Q: Which surface of the target, alkB homolog 7 (a mitochondrial dioxygenase, here from Pancrustacea), does this nanobody cover?
Target sequence: MTVIEDFLNEDEERSLHEEVEPYMRRLRYEFDHWDDAIHGYRETERLHWNTQNASILQRVRDVAFPPGTPQLSLVHVLDLAKEGVIKPHIDSVRFCGNTIAGLSLLSDSVMRLIHEKNREQVVDILLKRRSLYIMRNTARYEFTHEILGNAHSKFGDQIIPRGRRISVICRNEPDTTTETK
Starting nanobody sequence: QVQLVESGGSLVQPGGSLRLSCAASGRLPSNAVMGWFRQAPGKEREFVAAIRWSTGITNYADSAKGRFTLSRDNTKNTVYLQMNSLKPDDTAVYYCAAKRFFLNIDLEDYIKYWGQGTQVTVSS

Structure prediction before any mutation:
């Protein structure tokens, strides 16, 4: 798993935030137990972006996906409230491929990876505001990942305040190499 | 909360066709995934097919590809599984399931809502 700090400058973060915020404000935060893994969130997927933000997202895609990789055209926007929680999970393998590339807006956070079969393998990753993370292969498929809630948000001995966080996430197409004949 | 009700299970001959329905009673979030699992006697429940509620994009298990088609009707909160070229191996109880899109549907622990099941029997 890779983190590129300062992938966005302040103007680029503001540009992304300003484009998504009108749509996010129309959504209610989901706090009911619809999903056991995530609470205090709202989300959408977007195909169309203004010219500046499309260029920013193309930069993400160029760094994260090898040439020729079939990519999902829809970009996931996830807004996690300050009091929201993302519990350990693995992203869909039937609808998403081996690479997840996410921009962190508005807040620092700590992502915790725990190996699904060897629970003693725990890795904490600091996701600084305006950074890009790239999760591939073993980290994508064999580790659960979570975003620590503010009450538990620390990296080593350092407290990492976690406020409202917006993720802008690009993914590639799932593996389709197995077919029934 | 959401309740899922399956219908359409019956006895059919090999090579026949059958259409299953799953109606959701309640509000599905736009990021919902609805899908079908099946369980044959003495076997574990297995994934069959899933559809993204907001986009209509589908994914099929290898055993279903080319024979089954999953579709949705947003106005009725219903998904349909059209099963063609049925084989005896397709005999099972078929369960409708719903969850949030970005969780792995193969992990049953992530599935919040299950239907009660509908029996499909393929025999001569």
């Amino acid at each position: 798993m890779t983190v590129i700090e300062d992938f966005l400058n302040e103007d680029e973060e503001r540009s992304l935030h300003e484009e998504v915020e009108p749509y996010m404000r129309r959504l209610r935060y989901e706090f009911d137990h619809w999903d056991d893994a995530i609470h205090g969130y709202r989300e959408t997927e977007r195909l169309h972006w203004n010219t500046q933000n499309a260029s920013i997202l193309q930069r993400v895609r160029d760094v994260a996906f090898p040439p020729g990789t079939p990519q999902l055209s829809l970009v996931h926007v996830l807004d996690l409230a300050k009091e929201g929680v993302i519990k350990p999970h693995i992203d869909s393998v039937r609808f998403c491929g081996n690479t997840i590339a996410g921009l962190s807006l508005l807040s620092d956070s700590v992502m915790r990876l725990i190996h699904e079969k060897n629970r003693e393998q725990v890795v904490d990753i600091l996701l600084k505001r305006r950074s890009l993370y790239i999760m591939r292969n073993t980290a994508r498929y064999e580790f659960t990942h979570e975003i620590l809630g503010n009450a538990h948000s620390k990296f080593g001995d350092q407290i990492i305040p976690r406020g409202r966080r917006i993720s802008v996430i690009c993914r590639n197409e799932p593996d389709t190499t197995t077919e029934t004949k | 909360q959401v309740q899922l009700v399956e219908s359409g299970g019956s006895l059919v001959q090999p090579g026949g066709s059958l259409r299953l329905s799953c109606a959701a009673s309640g509000r599905l979030p736009s990021n919902a995934v609805m899908g079908w699992f099946r369980q044959a006697p003495g076997k574990e429940r297995e994934f069959v097919a899933a559809i993204r509620w907001s986009t209509g994009i589908t994914n099929y298990a290898d055993s279903a590809k080319g024979r089954f088609t999953l579709s949705r009707d947003n106005t009725k909160n219903t998904v349909y599984l059209q099963m063609n070229s049925l084989k005896p191996d397709d005999t099972a109880v078929y369960y409708c399931a719903a969850k949030r899109f970005f969780l792995n549907i193969d992990l049953e622990d992530y599935i919040k809502y299950w239907g009660q099941g509908t029996q499909v029997t393929v025999s001569s």

A: It covers two loops and the strands beside them. One loop, E30 to I38, is acidic and carries an exposed W34; the other, H89 to C96, offers R94 and F95. Nearby strands add Y41, E43, E45, H76 and R171. The nanobody's CDR3 does most of the work, with R100 pairing with target D35 and E43, and D106 with target R94. Structures and rankings alike are computed, taken from a model's score of the interface, and nothing here is measured. Residues are numbered sequentially along each chain.

Q: Take L28→G + N59→I + F101→L, in CDR1, CDR2 and CDR3. What happens?

A: L28 packs against target W34, N59 hydrogen-bonds to R94 and its backbone while resting on F95, and F101 lies on F95 and C96. The candidate comes out far behind in the prediction, so the parent sequence stays. The model offers no trustworthy placement for it. One likely cost is at 59, where isoleucine cannot hydrogen-bond through its side chain.

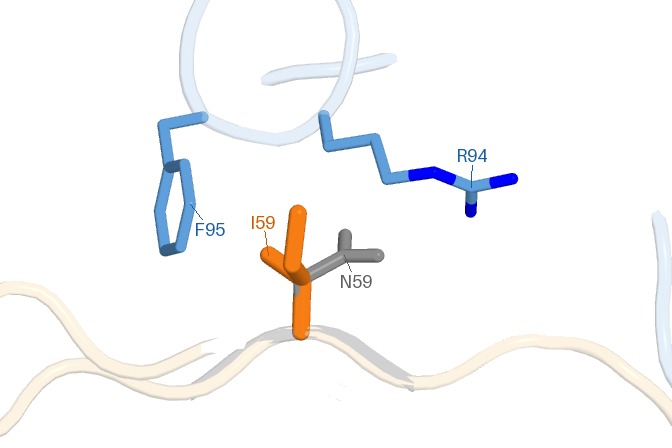
N59→I laid onto the parent pose near target R94 and F95, with the old side chain gray, the new one orange and the target blue. Only one of the repeated predictions is pictured each time, with dashes for its possible hydrogen bonds; the discussion ignores those that don't recur across predictions.

Q: And L28→M + A50→F + Y110→Q?

A: L28 sits on target W34, the small A50 of CDR2 on F95, and Y110 of CDR3 on H89. This candidate is less likely to bind, by the model, and the parent sequence is kept. With no reliable pose, the contacts cannot say why; phenylalanine's bulk at 50 is one suspect.

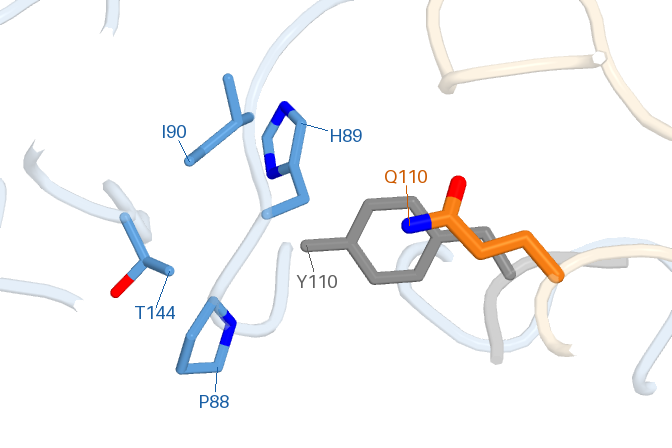
Y110→Q near target P88, H89, I90 and T144.

Q: Next, A32→I + T55→I + R100→Y.

A: A32 only grazes target W34, and T55 is loosely near E45 and L74. R100 does far more: it packs on W34, D35, I38 and Y41 and forms salt bridges with D35 and E43. The candidate comes out behind, and the parent sequence is unchanged. Its pose is again uncertain, but tyrosine has no positive charge to offer those acids, which probably hurts.

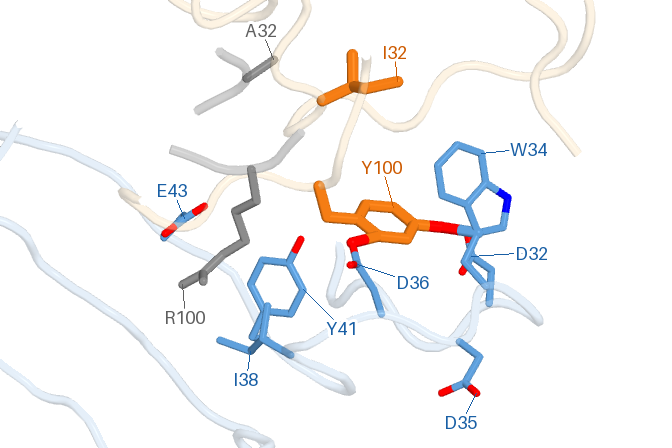
R100→Y and A32→I near target D32, W34, D35, D36, I38, Y41 and E43.

Q: What about three CDR3 changes, F101→W + F102→D + L107→Y?

A: F101 packs on target F95 and C96. F102 packs on E45, H76 and R171 and shares a backbone hydrogen bond with S92. L107 has no steady contact. This candidate comes out ahead in the prediction and becomes the parent sequence. W101 now packs on E45, F95 and R171, Y107 hydrogen-bonds to E116, and D102 keeps the S92 bond despite sitting near the like-charged E43. The broader aromatic surface of tryptophan may help, though the three substitutions are not separated.

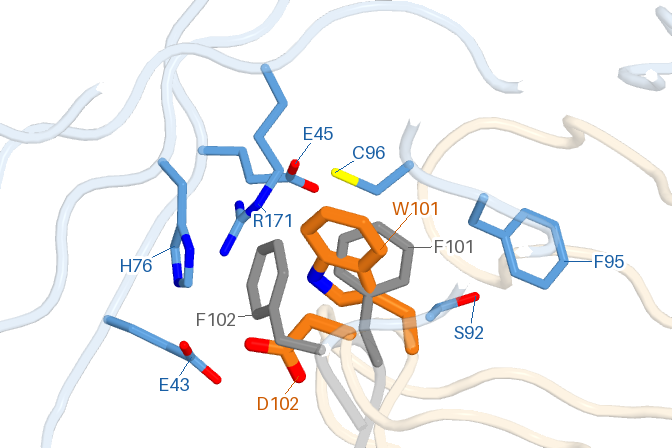
F102→D and F101→W near target E43, E45, H76, S92, F95, C96 and R171.

Q: On that new parent, P29→L + R100→Y?

A: P29 packs on target W34, while R100 packs on D35, I38 and Y41 and pairs with D35 and E43. The candidate falls far behind in the prediction, leaving the parent sequence in place. No dependable pose emerges. The lost positive charge at 100 is a reasonable suspect, but P29→L may contribute.

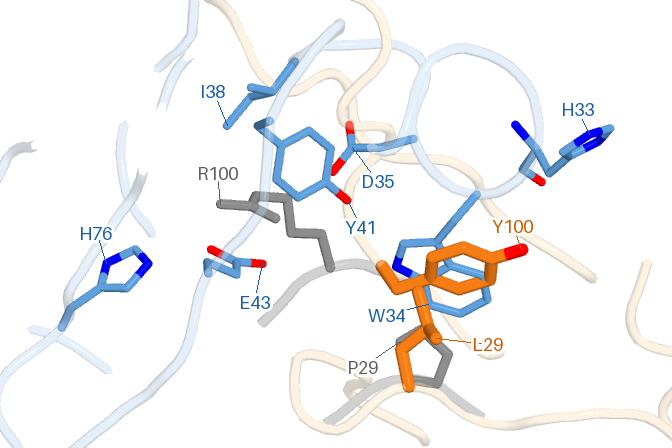
R100→Y and P29→L laid onto the parent pose near target H33, W34, D35, I38, Y41, E43 and H76.

Q: Now R52→I + I57→R in CDR2, with K99→I in CDR3.

A: R52 has a salt bridge with target E45 and packs on F95, I57 also packs on F95, and K99 merely skims W34. By the model, this candidate is more likely to bind, and it replaces the parent sequence. I52 still packs on F95, R57 forms a salt bridge with E173, and I99 stays close to W34 without settling there. The new charge pair at 57 may offset the one lost at 52; which substitution matters most is unresolved.

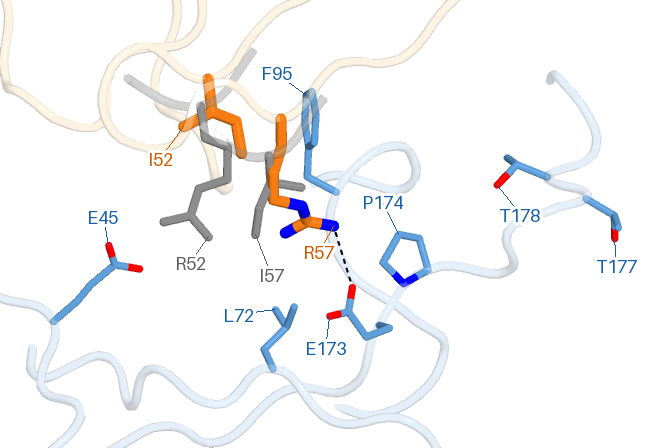
I57→R and R52→I near target E45, L72, F95, E173, P174, T177 and T178.

Q: Then M34→I + Y107→R?

A: M34, in CDR1, has no steady target contact. Y107 packs on target I90 and E116 and hydrogen-bonds to E116. The candidate comes out ahead, and both substitutions carry forward in the parent sequence. R107 forms a salt bridge with E116, so opposite charges plausibly help, although M34→I could also play a part.

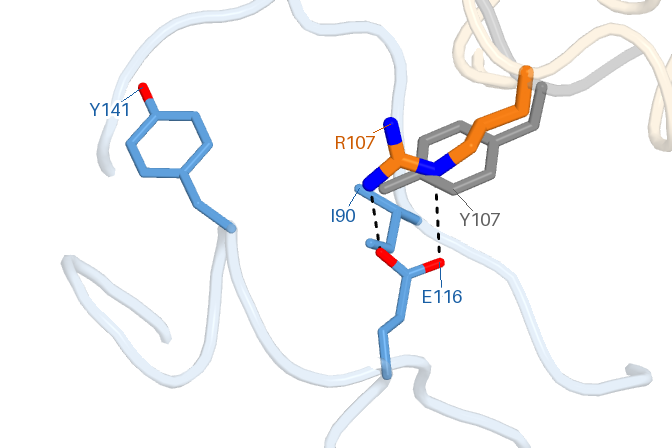
Y107→R near target I90, E116 and Y141.

Q: W53→M + D109→S, in CDR2 and CDR3?

A: Neither W53 nor D109 has a steady contact with the target. Even so, the candidate is more likely to bind, by the model, and becomes the parent sequence. M53 and S109 touch nothing steadily either, so the contacts leave the gain unexplained.

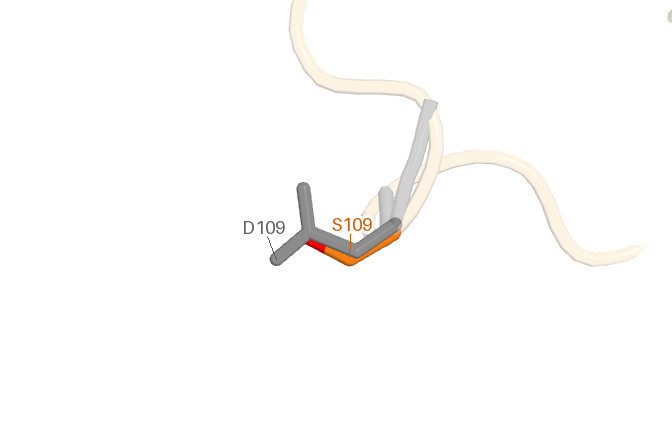
D109→S, with no target residue close enough to be drawn.

Q: Three CDR3 positions next: I105→F + D106→G + Y113→W.

A: I105 brushes target R94. D106 packs on R94 and forms a salt bridge with it, while Y113 packs on W34 and hydrogen-bonds to the backbone of H33. The candidate comes out far behind, so none of this is kept. F105 has no steady contact, G106 is only loosely near R94, and W113 still packs on W34, now bonding to that residue's backbone. The missing negative charge at 106 is the likeliest loss.

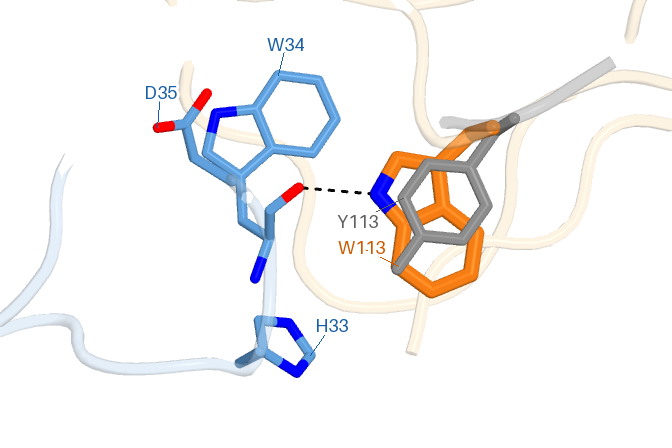
Y113→W near target H33, W34 and D35.

Q: L103→N + I105→V + Y113→I?

A: L103 packs on target A37 and H89, I105 lies near R94, and Y113 packs on W34 and bonds to H33's backbone. By the model, this candidate is far less likely to bind; the parent sequence stands. N103 hydrogen-bonds to D35 but gives up the packing, V105 packs on R94, and I113 keeps only W34. Neighbouring N104 also loses its backbone bond with I90. Trading a greasy side chain for a polar one at 103 may be part of the cost.

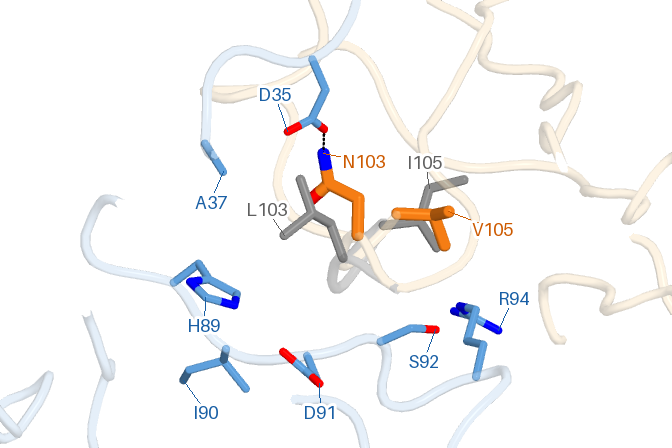
L103→N and I105→V near target D35, A37, H89, I90, D91, S92 and R94.

Q: D102→F + N104→D?

A: D102 has a salt bridge with target R171, a backbone bond with S92 and an unfavorable neighbour in E43. N104 packs on I90 and shares a backbone bond with it. The candidate comes out level with the parent sequence, which is retained. F102 packs on I38 and H76, D104 adds packing on V93, and both backbone bonds survive. Greasy packing may roughly balance the lost charge pair.

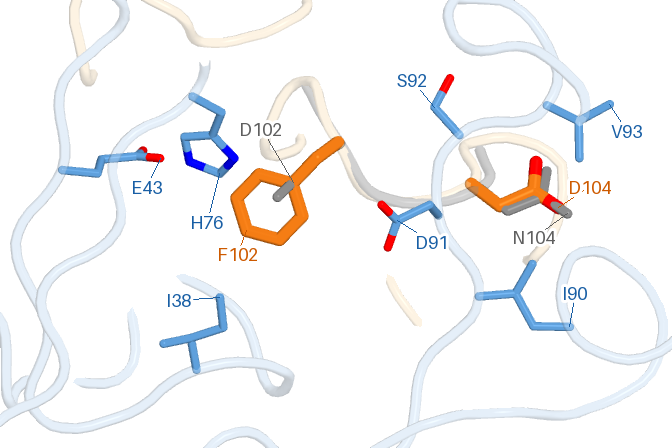
D102→F and N104→D near target I38, E43, H76, I90, D91, S92 and V93.

Q: N31→K + R100→P + L103→Y?

A: N31 is loosely near target E43 and E45. R100 packs on W34, D35 and I38, hydrogen-bonds to Y41 and pairs with E43; L103 packs on A37 and H89. The candidate lands far behind in the prediction, and the parent sequence holds. K31 does gain a salt bridge with E43, but P100 keeps only W34 and Y103 only H89. Proline's lack of charge is a probable weakness.

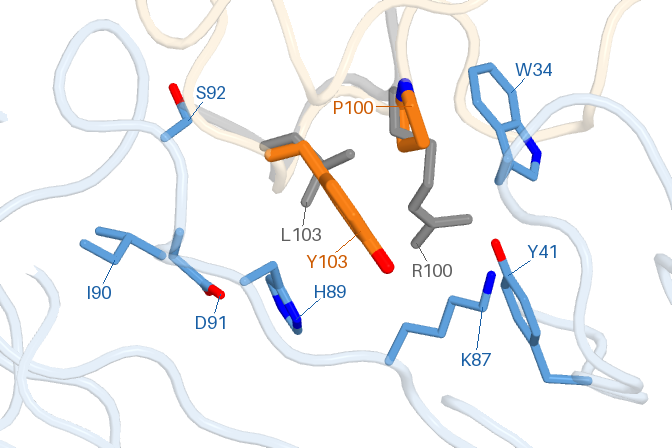
R100→P and L103→Y near target W34, Y41, K87, H89, I90, D91 and S92.

Q: A50→F + N59→Q + R100→Y?

A: A50 packs on target F95, N59 hydrogen-bonds to R94 and its backbone, and R100 holds E43, Y41 and the W34 loop. This candidate is far less likely to bind, by the model, so the parent sequence remains. Its pose is not dependable. Tyrosine's missing charge at 100 may again count, but the three changes cannot be told apart.

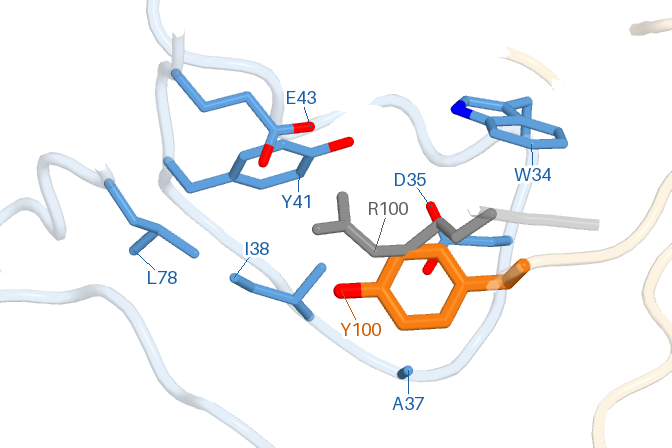
R100→Y laid onto the parent pose near target W34, D35, A37, I38, Y41, E43 and L78.

Q: R57→I + D102→F + R107→Y?

A: R57 packs on target F95 and hydrogen-bonds to its backbone, D102 pairs with R171, and R107 pairs with E116. The candidate comes out behind, and the parent sequence is untouched. I57 keeps only the packing, F102 packs on E43, E45, H76 and R171, and Y107 hydrogen-bonds to E116. Surrendering two salt bridges at once probably outweighs the added packing.

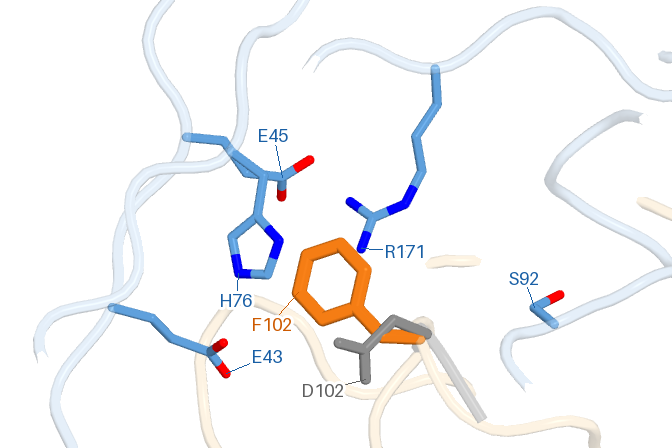
D102→F near target E43, E45, H76, S92 and R171.

Q: L28→I + D106→L + Y110→F?

A: L28 packs on target W34, D106 pairs with R94, and Y110 packs on H89 and I90 while hydrogen-bonding to I90's backbone. The prediction puts this candidate far behind the parent sequence, which stays. I28 loses steady contact, L106 only skirts V93 and R94, and F110 packs without the hydrogen bond. Leucine cannot pair with arginine's charge, a likely part of the cost.

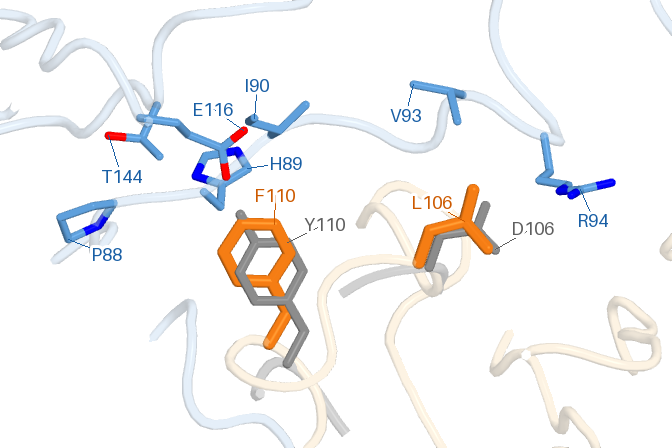
Y110→F and D106→L near target P88, H89, I90, V93, R94, E116 and T144.

Q: N59→S + A98→R + I105→T?

A: N59 bonds to target R94 and its backbone and packs on F95; A98 and I105 sit loosely by W34 and R94. The candidate is far less likely to bind, by the model, and is set aside. S59 loses the backbone bond, while T105 gains a hydrogen bond to R94. R98 packs on W34, but L28, P29 and A32 no longer do. The large, charged side chain at 98 may disturb that cluster.

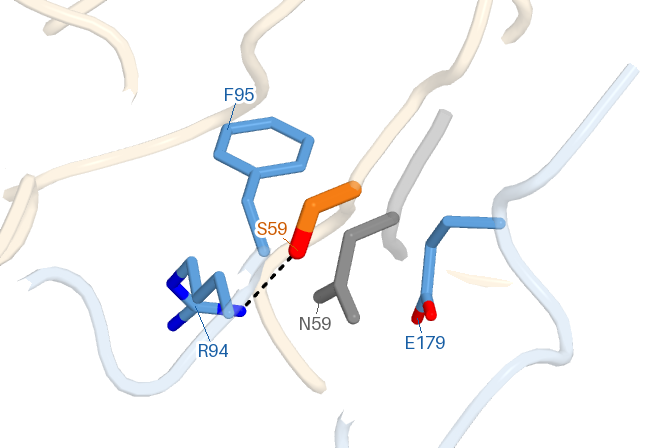
N59→S near target R94, F95 and E179.

Q: V33→G + T55→I + L103→W?

A: V33 packs on target F95, T55 is loosely near L74, and L103 packs on A37 and H89. The candidate comes out behind, with no change to the parent sequence. G33 loses its contact, I55 packs on L74, and W103 keeps its packing and adds a hydrogen bond to H89. Glycine's lack of a side chain to cover F95 is a plausible reason.

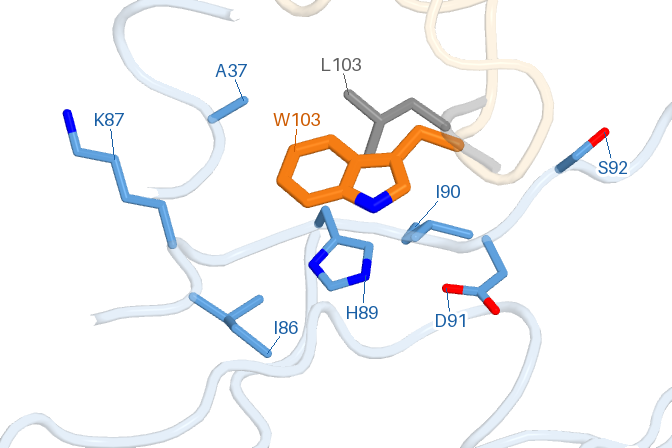
L103→W near target A37, I86, K87, H89, I90, D91 and S92.

Q: And A32→I + A50→I + I52→T?

A: A32 packs on target W34, while A50 and I52 pack on F95. The candidate comes out far behind, and the parent sequence is kept. All three replacements retain their packing, and I50 adds R94, yet L28 leaves W34 and N59 loses R94's backbone and F95. Extra bulk at 32 or 50 may unsettle these neighbours.

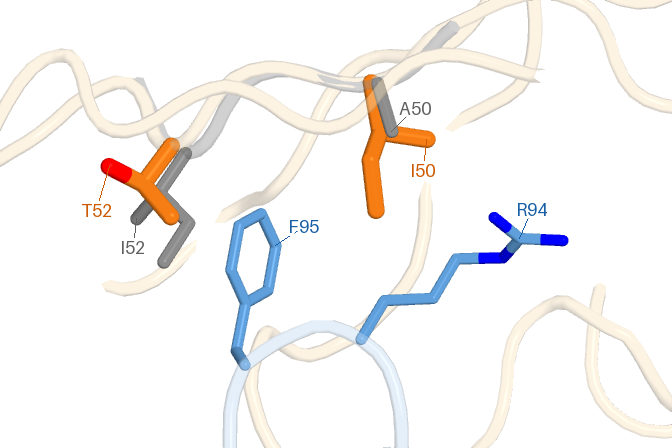
A50→I and I52→T near target R94 and F95.

Q: Which design stands at the end?

A: The overall best is the parent sequence set by W53→M + D109→S, which comes out far ahead of the start in the prediction.
Final nanobody sequence: QVQLVESGGSLVQPGGSLRLSCAASGRLPSNAVIGWFRQAPGKEREFVAAIIMSTGRTNYADSAKGRFTLSRDNTKNTVYLQMNSLKPDDTAVYYCAAIRWDLNIDRESYIKYWGQGTQVTVSS

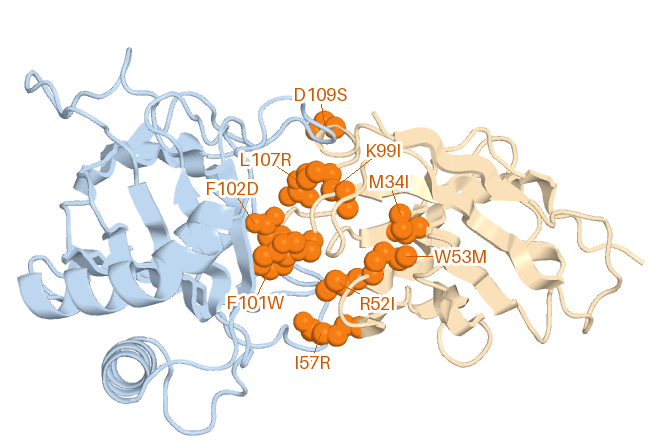
The whole final complex, target pale blue and nanobody pale orange, with side chains that differ from the start as orange spheres.

Q: So what does this target want from a binder?

A: The predictions favor matching its charges and covering its two exposed aromatics. Position 100 seems to want arginine, for E43 and its neighbours: tyrosine and proline there appear only in losing candidates. Position 106 seems to want an acid for R94, and 107 a positive charge for E116. Around W34, L28, P29 and Y113 are best left alone. Around F95, the predictions favor a small residue at 50, valine at 33, isoleucine at 52 and asparagine at 59, which also holds R94. Leucine suits 103, and tryptophan at 101 appears in the leading designs. Position 102 is more open, since aspartate and phenylalanine can come out level. What to avoid is uncharged side chains at 100 or 106 and added bulk at 50. These lessons stay tentative, because every substitution was tried alongside others.